Antibody mutants against a phosphotransferase EIIA protein

The target is the phosphoenolpyruvate-dependent sugar phosphotransferase system protein EIIA 2, from Fusobacteriaceae.

Target sequence, with residues named without a prefix: MINIIDNKSVSKNEILKIMVSNMVENSDLISDKDIFYKEVLERENVGTTGIGMGVAIPHARTEVVKDIVVSVALLKRPVNFDSLDGEKVKIVILVGAPKGESKKYLELLSSLAKIFRDKKIRESILESTTTECLIEAIAEIG

Starting antibody Fv, numbered sequentially along its heavy (H:) and light (L:) chains: VH: QITLKESGPTLVKPTQTLTLTCTVSGFSLTYNAVHWIRQPPGKALEWLGVIGIPGETKYNAAFMSRLTITKDNSKNQVVLTMNNMDPVDTATYYCARRELLFLHLDYWGQGTLVTVSS VL: DIQMTQSPSSLSASVGDRVTITCKASQDILGNLAWYQQKPGKAPKLLIYYADIRFTGVPDRFSGSGYGTDFTFTISSLQPEDIATYFCQQLQSLPWTFGQGTKLEIK

Every structure and binding change here comes from a computational model judging predicted interfaces, not from measurement.

1. We begin with phenylalanine in place of H:Leu100, which rests against Thr48, Ile51 and Leu84. Predicted binding is weaker, so the starting design remains the parent, our running best. The mutant cannot be placed reliably; perhaps the ring fits poorly in this arrangement.

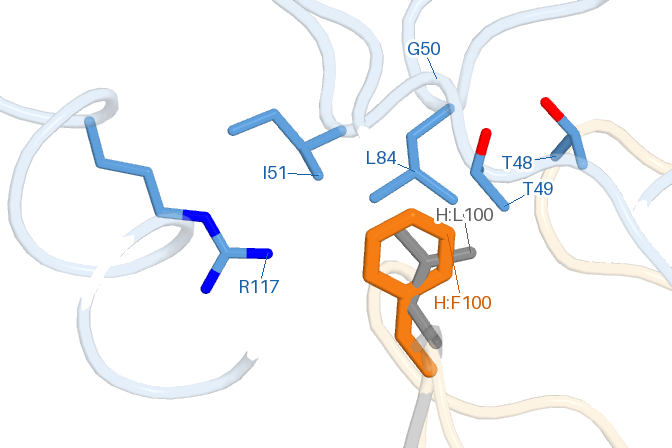
Phenylalanine (orange) in place of H:Leu100 (gray), with target residues including Thr48, Ile51 and Leu84 in blue. These views use one predicted model apiece and draw its polar contacts as dashes; the description keeps to bonds found in a majority of the models.

2. Next comes histidine in place of H:Phe102, which contacts Leu106, with serine in place of L:Leu30, which contacts Glu39 and Thr62. Predicted affinity is higher, and this becomes the parent. The histidine grazes Arg43, the serine grazes Glu39 and Arg61, and L:Gln92 gains a hydrogen bond to Glu42. Smaller polar groups may suit these charged neighbours, though neither mutation can be credited alone.

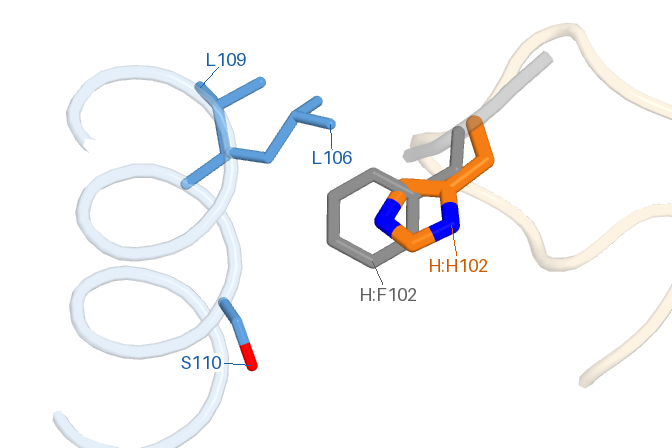
Histidine in place of H:Phe102, with the target's Leu106, Leu109 and Ser110.

3. Now take tyrosine in place of L:Gln92, which hydrogen-bonds to Glu39 and Glu42. This is predicted to improve binding and is kept. Tyrosine retains the Glu39 bond and lies against both helical glutamates, which may outweigh a lost bond between the L:Gly31 backbone and Arg61.

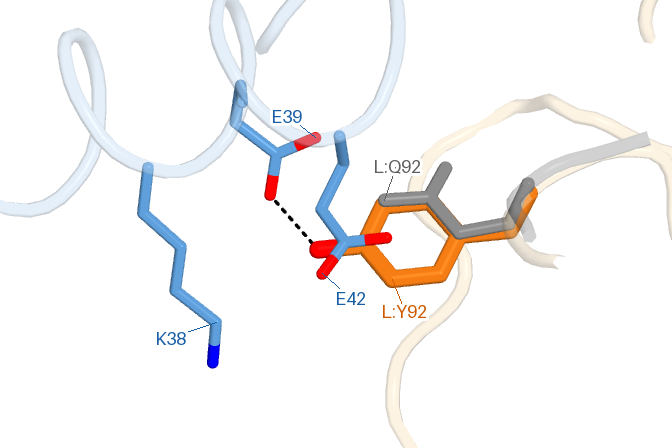
Tyrosine in place of L:Gln92, with the target's Lys38, Glu39 and Glu42.

4. What about tyrosine in place of H:His102, which brushes Arg43 and Leu106? Predicted binding is essentially unchanged, and histidine stays. Tyrosine leans on Leu106, and H:Leu101 gains contact with Ile57. The position seems to accept either ring.

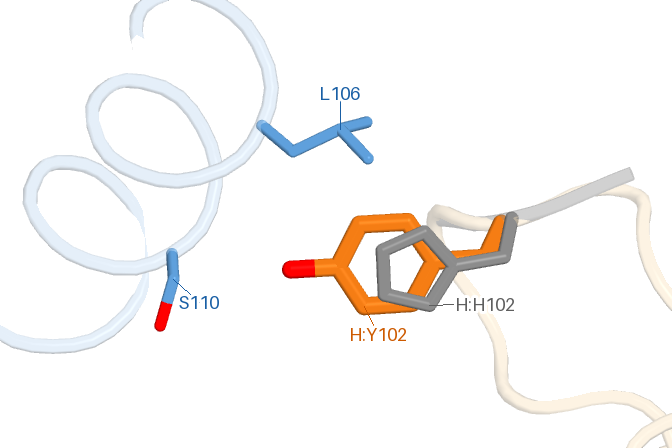
Tyrosine in place of H:His102, with the target's Leu106 and Ser110.

5. Here we have lysine in place of L:Ile53, which meets Ser102 and Leu106, and histidine in place of L:Ser93, which skims Glu42. Predicted affinity is far lower. No dependable structure emerges, but putting a charge against Leu106 could be costly.

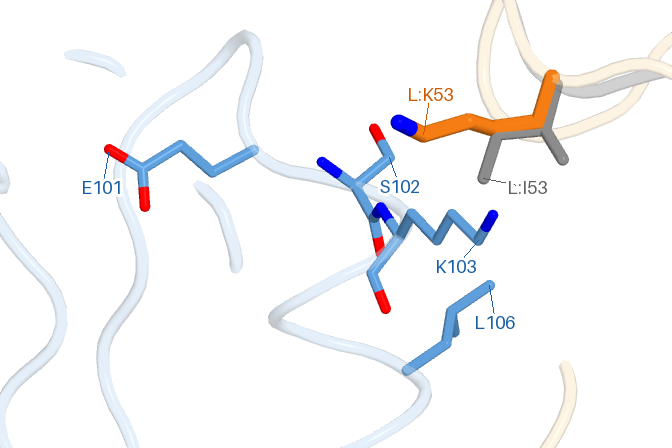
Lysine in place of L:Ile53, overlaid on the parent's pose, with the target's Ser102, Lys103 and Leu106.

6. This mutant has asparagine in place of H:Pro54, lightly touching the target's Asp82 to Leu84, and arginine in place of L:Ser30, now hydrogen-bonded to Glu39. It is predicted to bind much worse, and its placement is uncertain. The binder's loop may need proline's rigidity, or arginine may be too long despite its complementary charge.

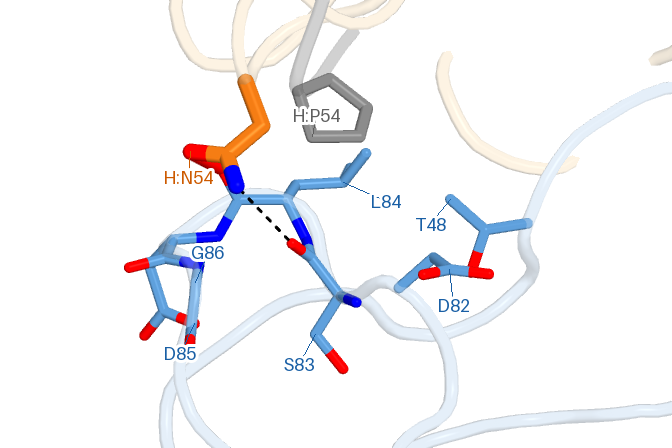
Asparagine in place of H:Pro54, with the target's Asp82 through Gly86.

7. Consider serine in place of H:Tyr31, phenylalanine in place of H:Leu100 and aspartate in place of L:Tyr50. The tyrosines touch Leu84 and Leu106 respectively; the leucine meets Thr48 and Ile51, and its backbone bonds to Arg43. Predicted binding is greatly reduced. Without a trustworthy structure, lost cover over the target's leucines is only a guess.

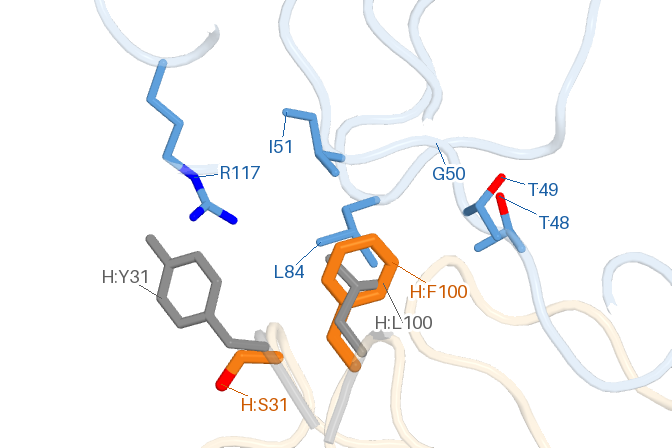
Phenylalanine in place of H:Leu100 and serine in place of H:Tyr31, with the target's Thr48, Ile51 and Leu84.

8. We turn to tyrosine in place of L:Asn32, which has no lasting target contact. The mutation is predicted to impair binding and is set aside. Both the tyrosine and L:Ser30 form hydrogen bonds to the Arg61 backbone, but the serine releases Glu39, possibly a poor exchange.

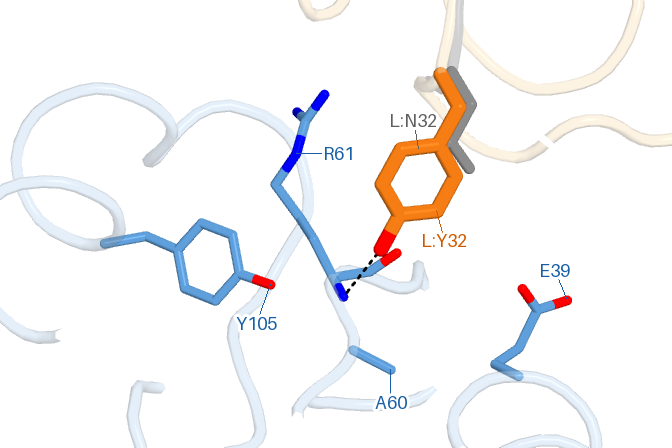
Tyrosine in place of L:Asn32, with the target's Glu39, Arg61 and Tyr105.

9. Asparagine in place of H:Pro54 and arginine in place of L:Ser30 return, joined by tryptophan in place of L:Leu94. The old residues touch the target's Leu84 loop, Glu39 and Val46 respectively. Predicted binding is much weaker, with no settled pose. Tryptophan evidently fails to rescue the pair, and its own effect is unknown.

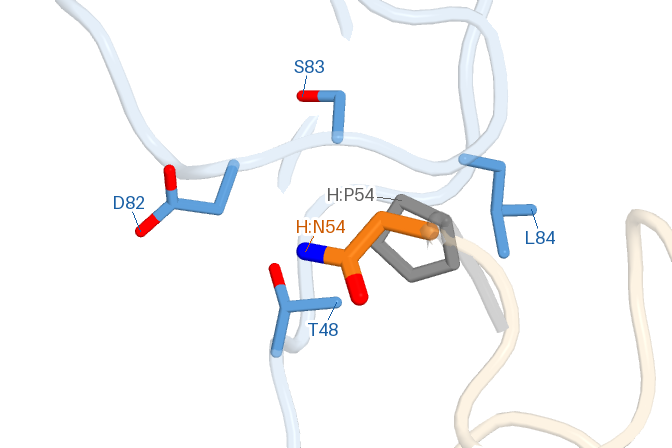
Asparagine in place of H:Pro54, with the target's Thr48, Asp82, Ser83 and Leu84.

10. Next is asparagine in place of H:Lys58, which hydrogen-bonds to the Asn45 backbone, with glutamate in place of H:His102, which brushes Arg43 and Leu106. Predicted affinity is sharply lower. The geometry is unresolved, but asparagine may fall short of its partner, and a carboxylate may sit badly beside Leu106.

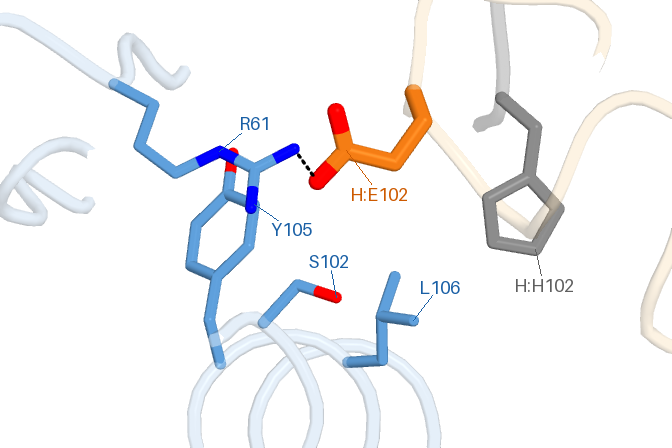
Glutamate in place of H:His102, with the target's Arg61, Tyr105 and Leu106.

11. Now we see valine in place of H:Ile53, aspartate in place of L:Tyr50 and phenylalanine in place of L:Leu94. The originals lie against Leu84, Leu106 and Val46 respectively. The mutant is predicted to bind far worse and finds no convincing orientation. Disturbing any of these nonpolar contacts could be responsible.

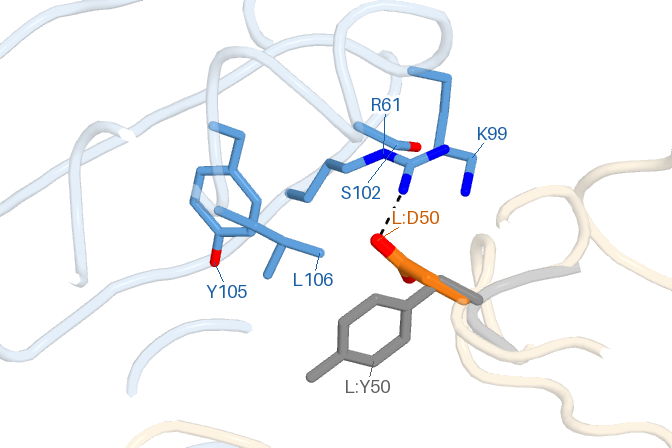
Aspartate in place of L:Tyr50, with the target's Arg61, Ser102 and Leu106.

12. Take tyrosine in place of H:Pro54, at the edge of the target's Leu84 loop, and tryptophan in place of both L:Tyr50, against Leu106, and L:Asp52, hydrogen-bonded to Ser102. Together they are predicted to impair binding severely. The new contacts are uncertain, though the added bulk may crowd the interface.

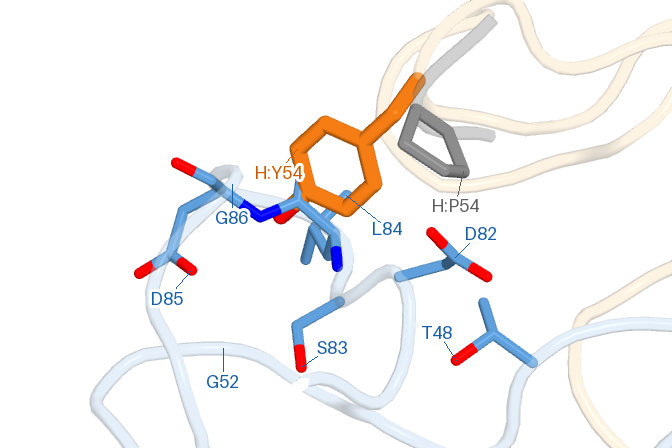
Tyrosine in place of H:Pro54, overlaid on the parent's pose, with the target's Asp82 through Gly86.

13. This mutant carries isoleucine in place of H:Leu103, glutamate in place of L:Tyr50 and aspartate in place of L:Ser93. The leucine contacts Arg43 and Val46, the tyrosine Leu106, and the serine, faintly, Glu42. Predicted binding is far weaker, with no reliable structure. Acids beside Leu106 and Glu42 are plausible causes, as is isoleucine's different branching.

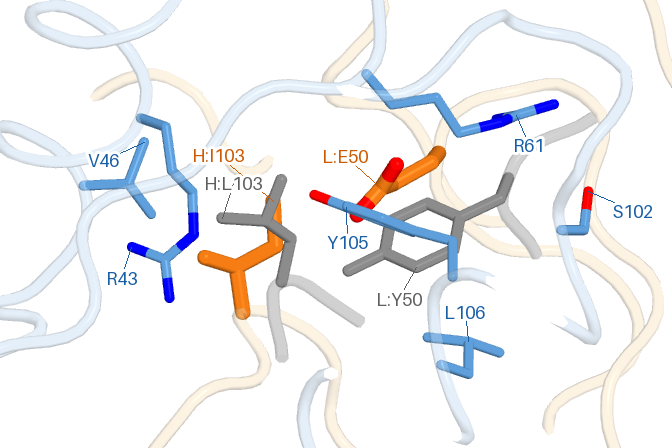
Isoleucine in place of H:Leu103 and glutamate in place of L:Tyr50, with the target's Arg43, Val46 and Leu106.

14. What of histidine in place of L:Asp52, the hydrogen-bond partner of Ser102? Predicted affinity is much lower. The pose is doubtful, but this lone mutation suggests that a small acid suits a target patch that includes the basic Arg61.

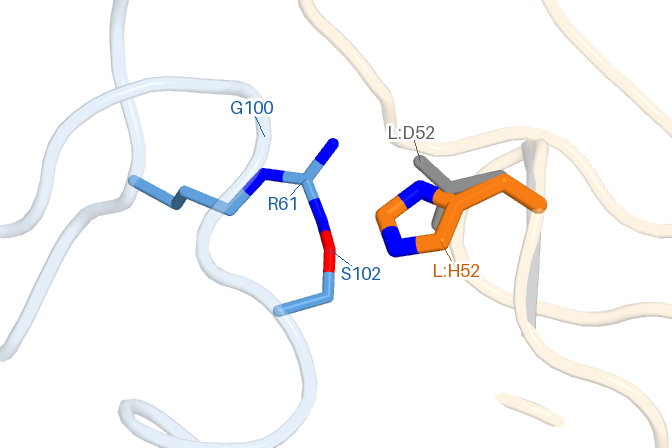
Histidine in place of L:Asp52, overlaid on the parent's pose, with the target's Arg61, Gly100 and Ser102.

15. Consider phenylalanine in place of H:Ala33, tyrosine in place of L:Asn32 and isoleucine in place of L:Tyr49. Only the last, a framework residue, has a steady contact, with Leu106. Predicted binding is much stronger, and this becomes the parent. The antibody shifts: H:Phe33 meets Leu84, L:Tyr32 lies against Arg43 and Val46, and L:Ile49 just reaches Leu106. H:Tyr31 moves from Leu84 to Arg117, H:Glu99 bonds to Ser110, and H:Leu101 gains Ile57. H:Lys58 loses its Asn45 bond, while H:Arg98 leaves the like-charged Arg43. New packing and less repulsion may explain the gain. Since L:Tyr32 alone is predicted to impair binding, its companions appear to matter.

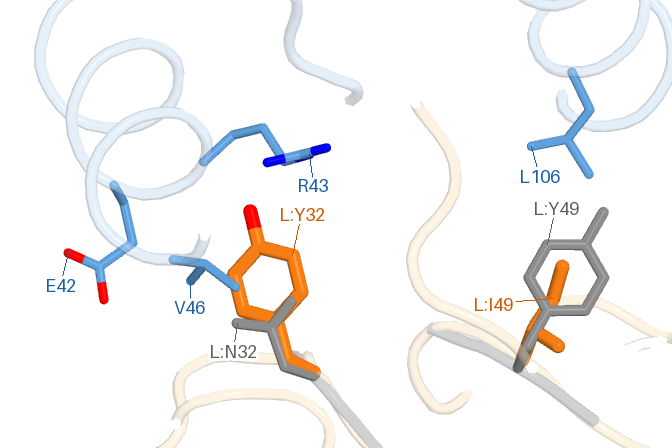
Tyrosine in place of L:Asn32 and isoleucine in place of L:Tyr49, with the old binder overlaid on the new pose beside the target's Arg43, Val46 and Leu106.

16. Now take glycine in place of both H:Tyr31 and H:Phe33, with phenylalanine in place of H:Leu100. These touch Arg117, Leu84 and Ile51 respectively. Predicted binding is reduced, and the parent stands. H:Phe100 contacts Thr49, Gly50, Ile51 and Leu84; H:Pro54 gains Leu84, H:Leu101 gains His59, and H:His102 bonds to the Leu106 backbone. Yet the glycines touch little or nothing. Lost rings, looser loops or the new phenylalanine could each contribute.

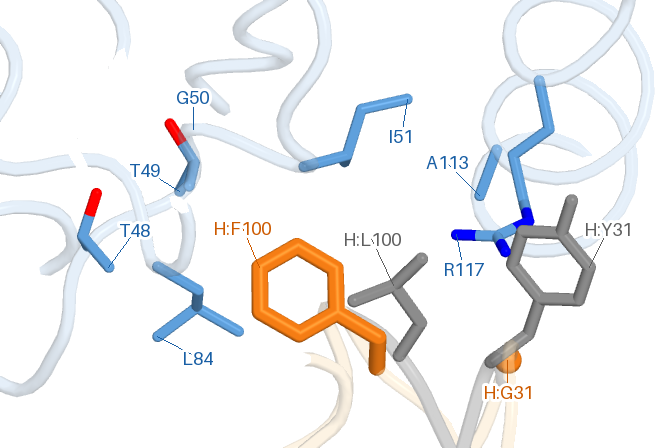
Phenylalanine in place of H:Leu100 and glycine in place of H:Tyr31, with the target's Ile51, Leu84 and Arg117.

The best design is mutant 15, predicted to bind far better than the start through a confidently modelled interface. It carries forward H:Phe33, H:His102, L:Ser30, L:Tyr32, L:Ile49 and L:Tyr92.

Its sequence is: VH: QITLKESGPTLVKPTQTLTLTCTVSGFSLTYNFVHWIRQPPGKALEWLGVIGIPGETKYNAAFMSRLTITKDNSKNQVVLTMNNMDPVDTATYYCARRELLHLHLDYWGQGTLVTVSS VL: DIQMTQSPSSLSASVGDRVTITCKASQDISGYLAWYQQKPGKAPKLLIIYADIRFTGVPDRFSGSGYGTDFTFTISSLQPEDIATYFCQQLYSLPWTFGQGTKLEIK

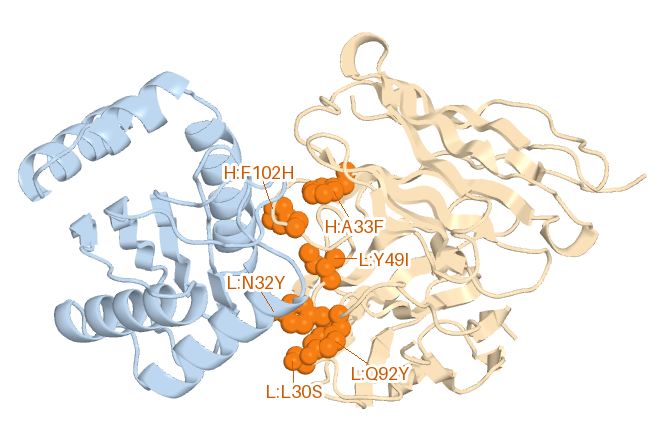
The final complex, with the target pale blue, the binder pale orange and side chains that differ from the start as orange spheres.

So what does this target want? The predictions favor a largely nonpolar third heavy-chain loop: H:Leu100 on Ile51, H:Leu101 among Thr49, Ile51, Ile57, Leu109 and Ala113, and H:Leu103 on Arg43 and Val46. Beside them, H:His102 covers Leu106 and Leu109 and joins H:Glu99 in hydrogen-bonding to Ser110. Hydrophobic H:Phe33 and H:Ile53 cover Leu84, while the ring of H:Tyr31 meets Arg117.

On the light chain, they favor L:Tyr32 and L:Tyr92 along the target helix bearing Glu42 and Val46, the former only as tested alongside H:Phe33 and L:Ile49. Small, polar L:Ser30 bonds to Glu42, nonpolar L:Ile53 meets Leu106, and acidic L:Asp52 forms salt bridges with Arg61 and Lys99.

The predictions argue most directly against histidine in place of L:Asp52 and phenylalanine in place of H:Leu100. More tentatively, because these come only in combinations, they discourage new charges near Leu106, replacing L:Tyr50 or H:Pro54, and stripping the rings from H:Tyr31 and H:Phe33.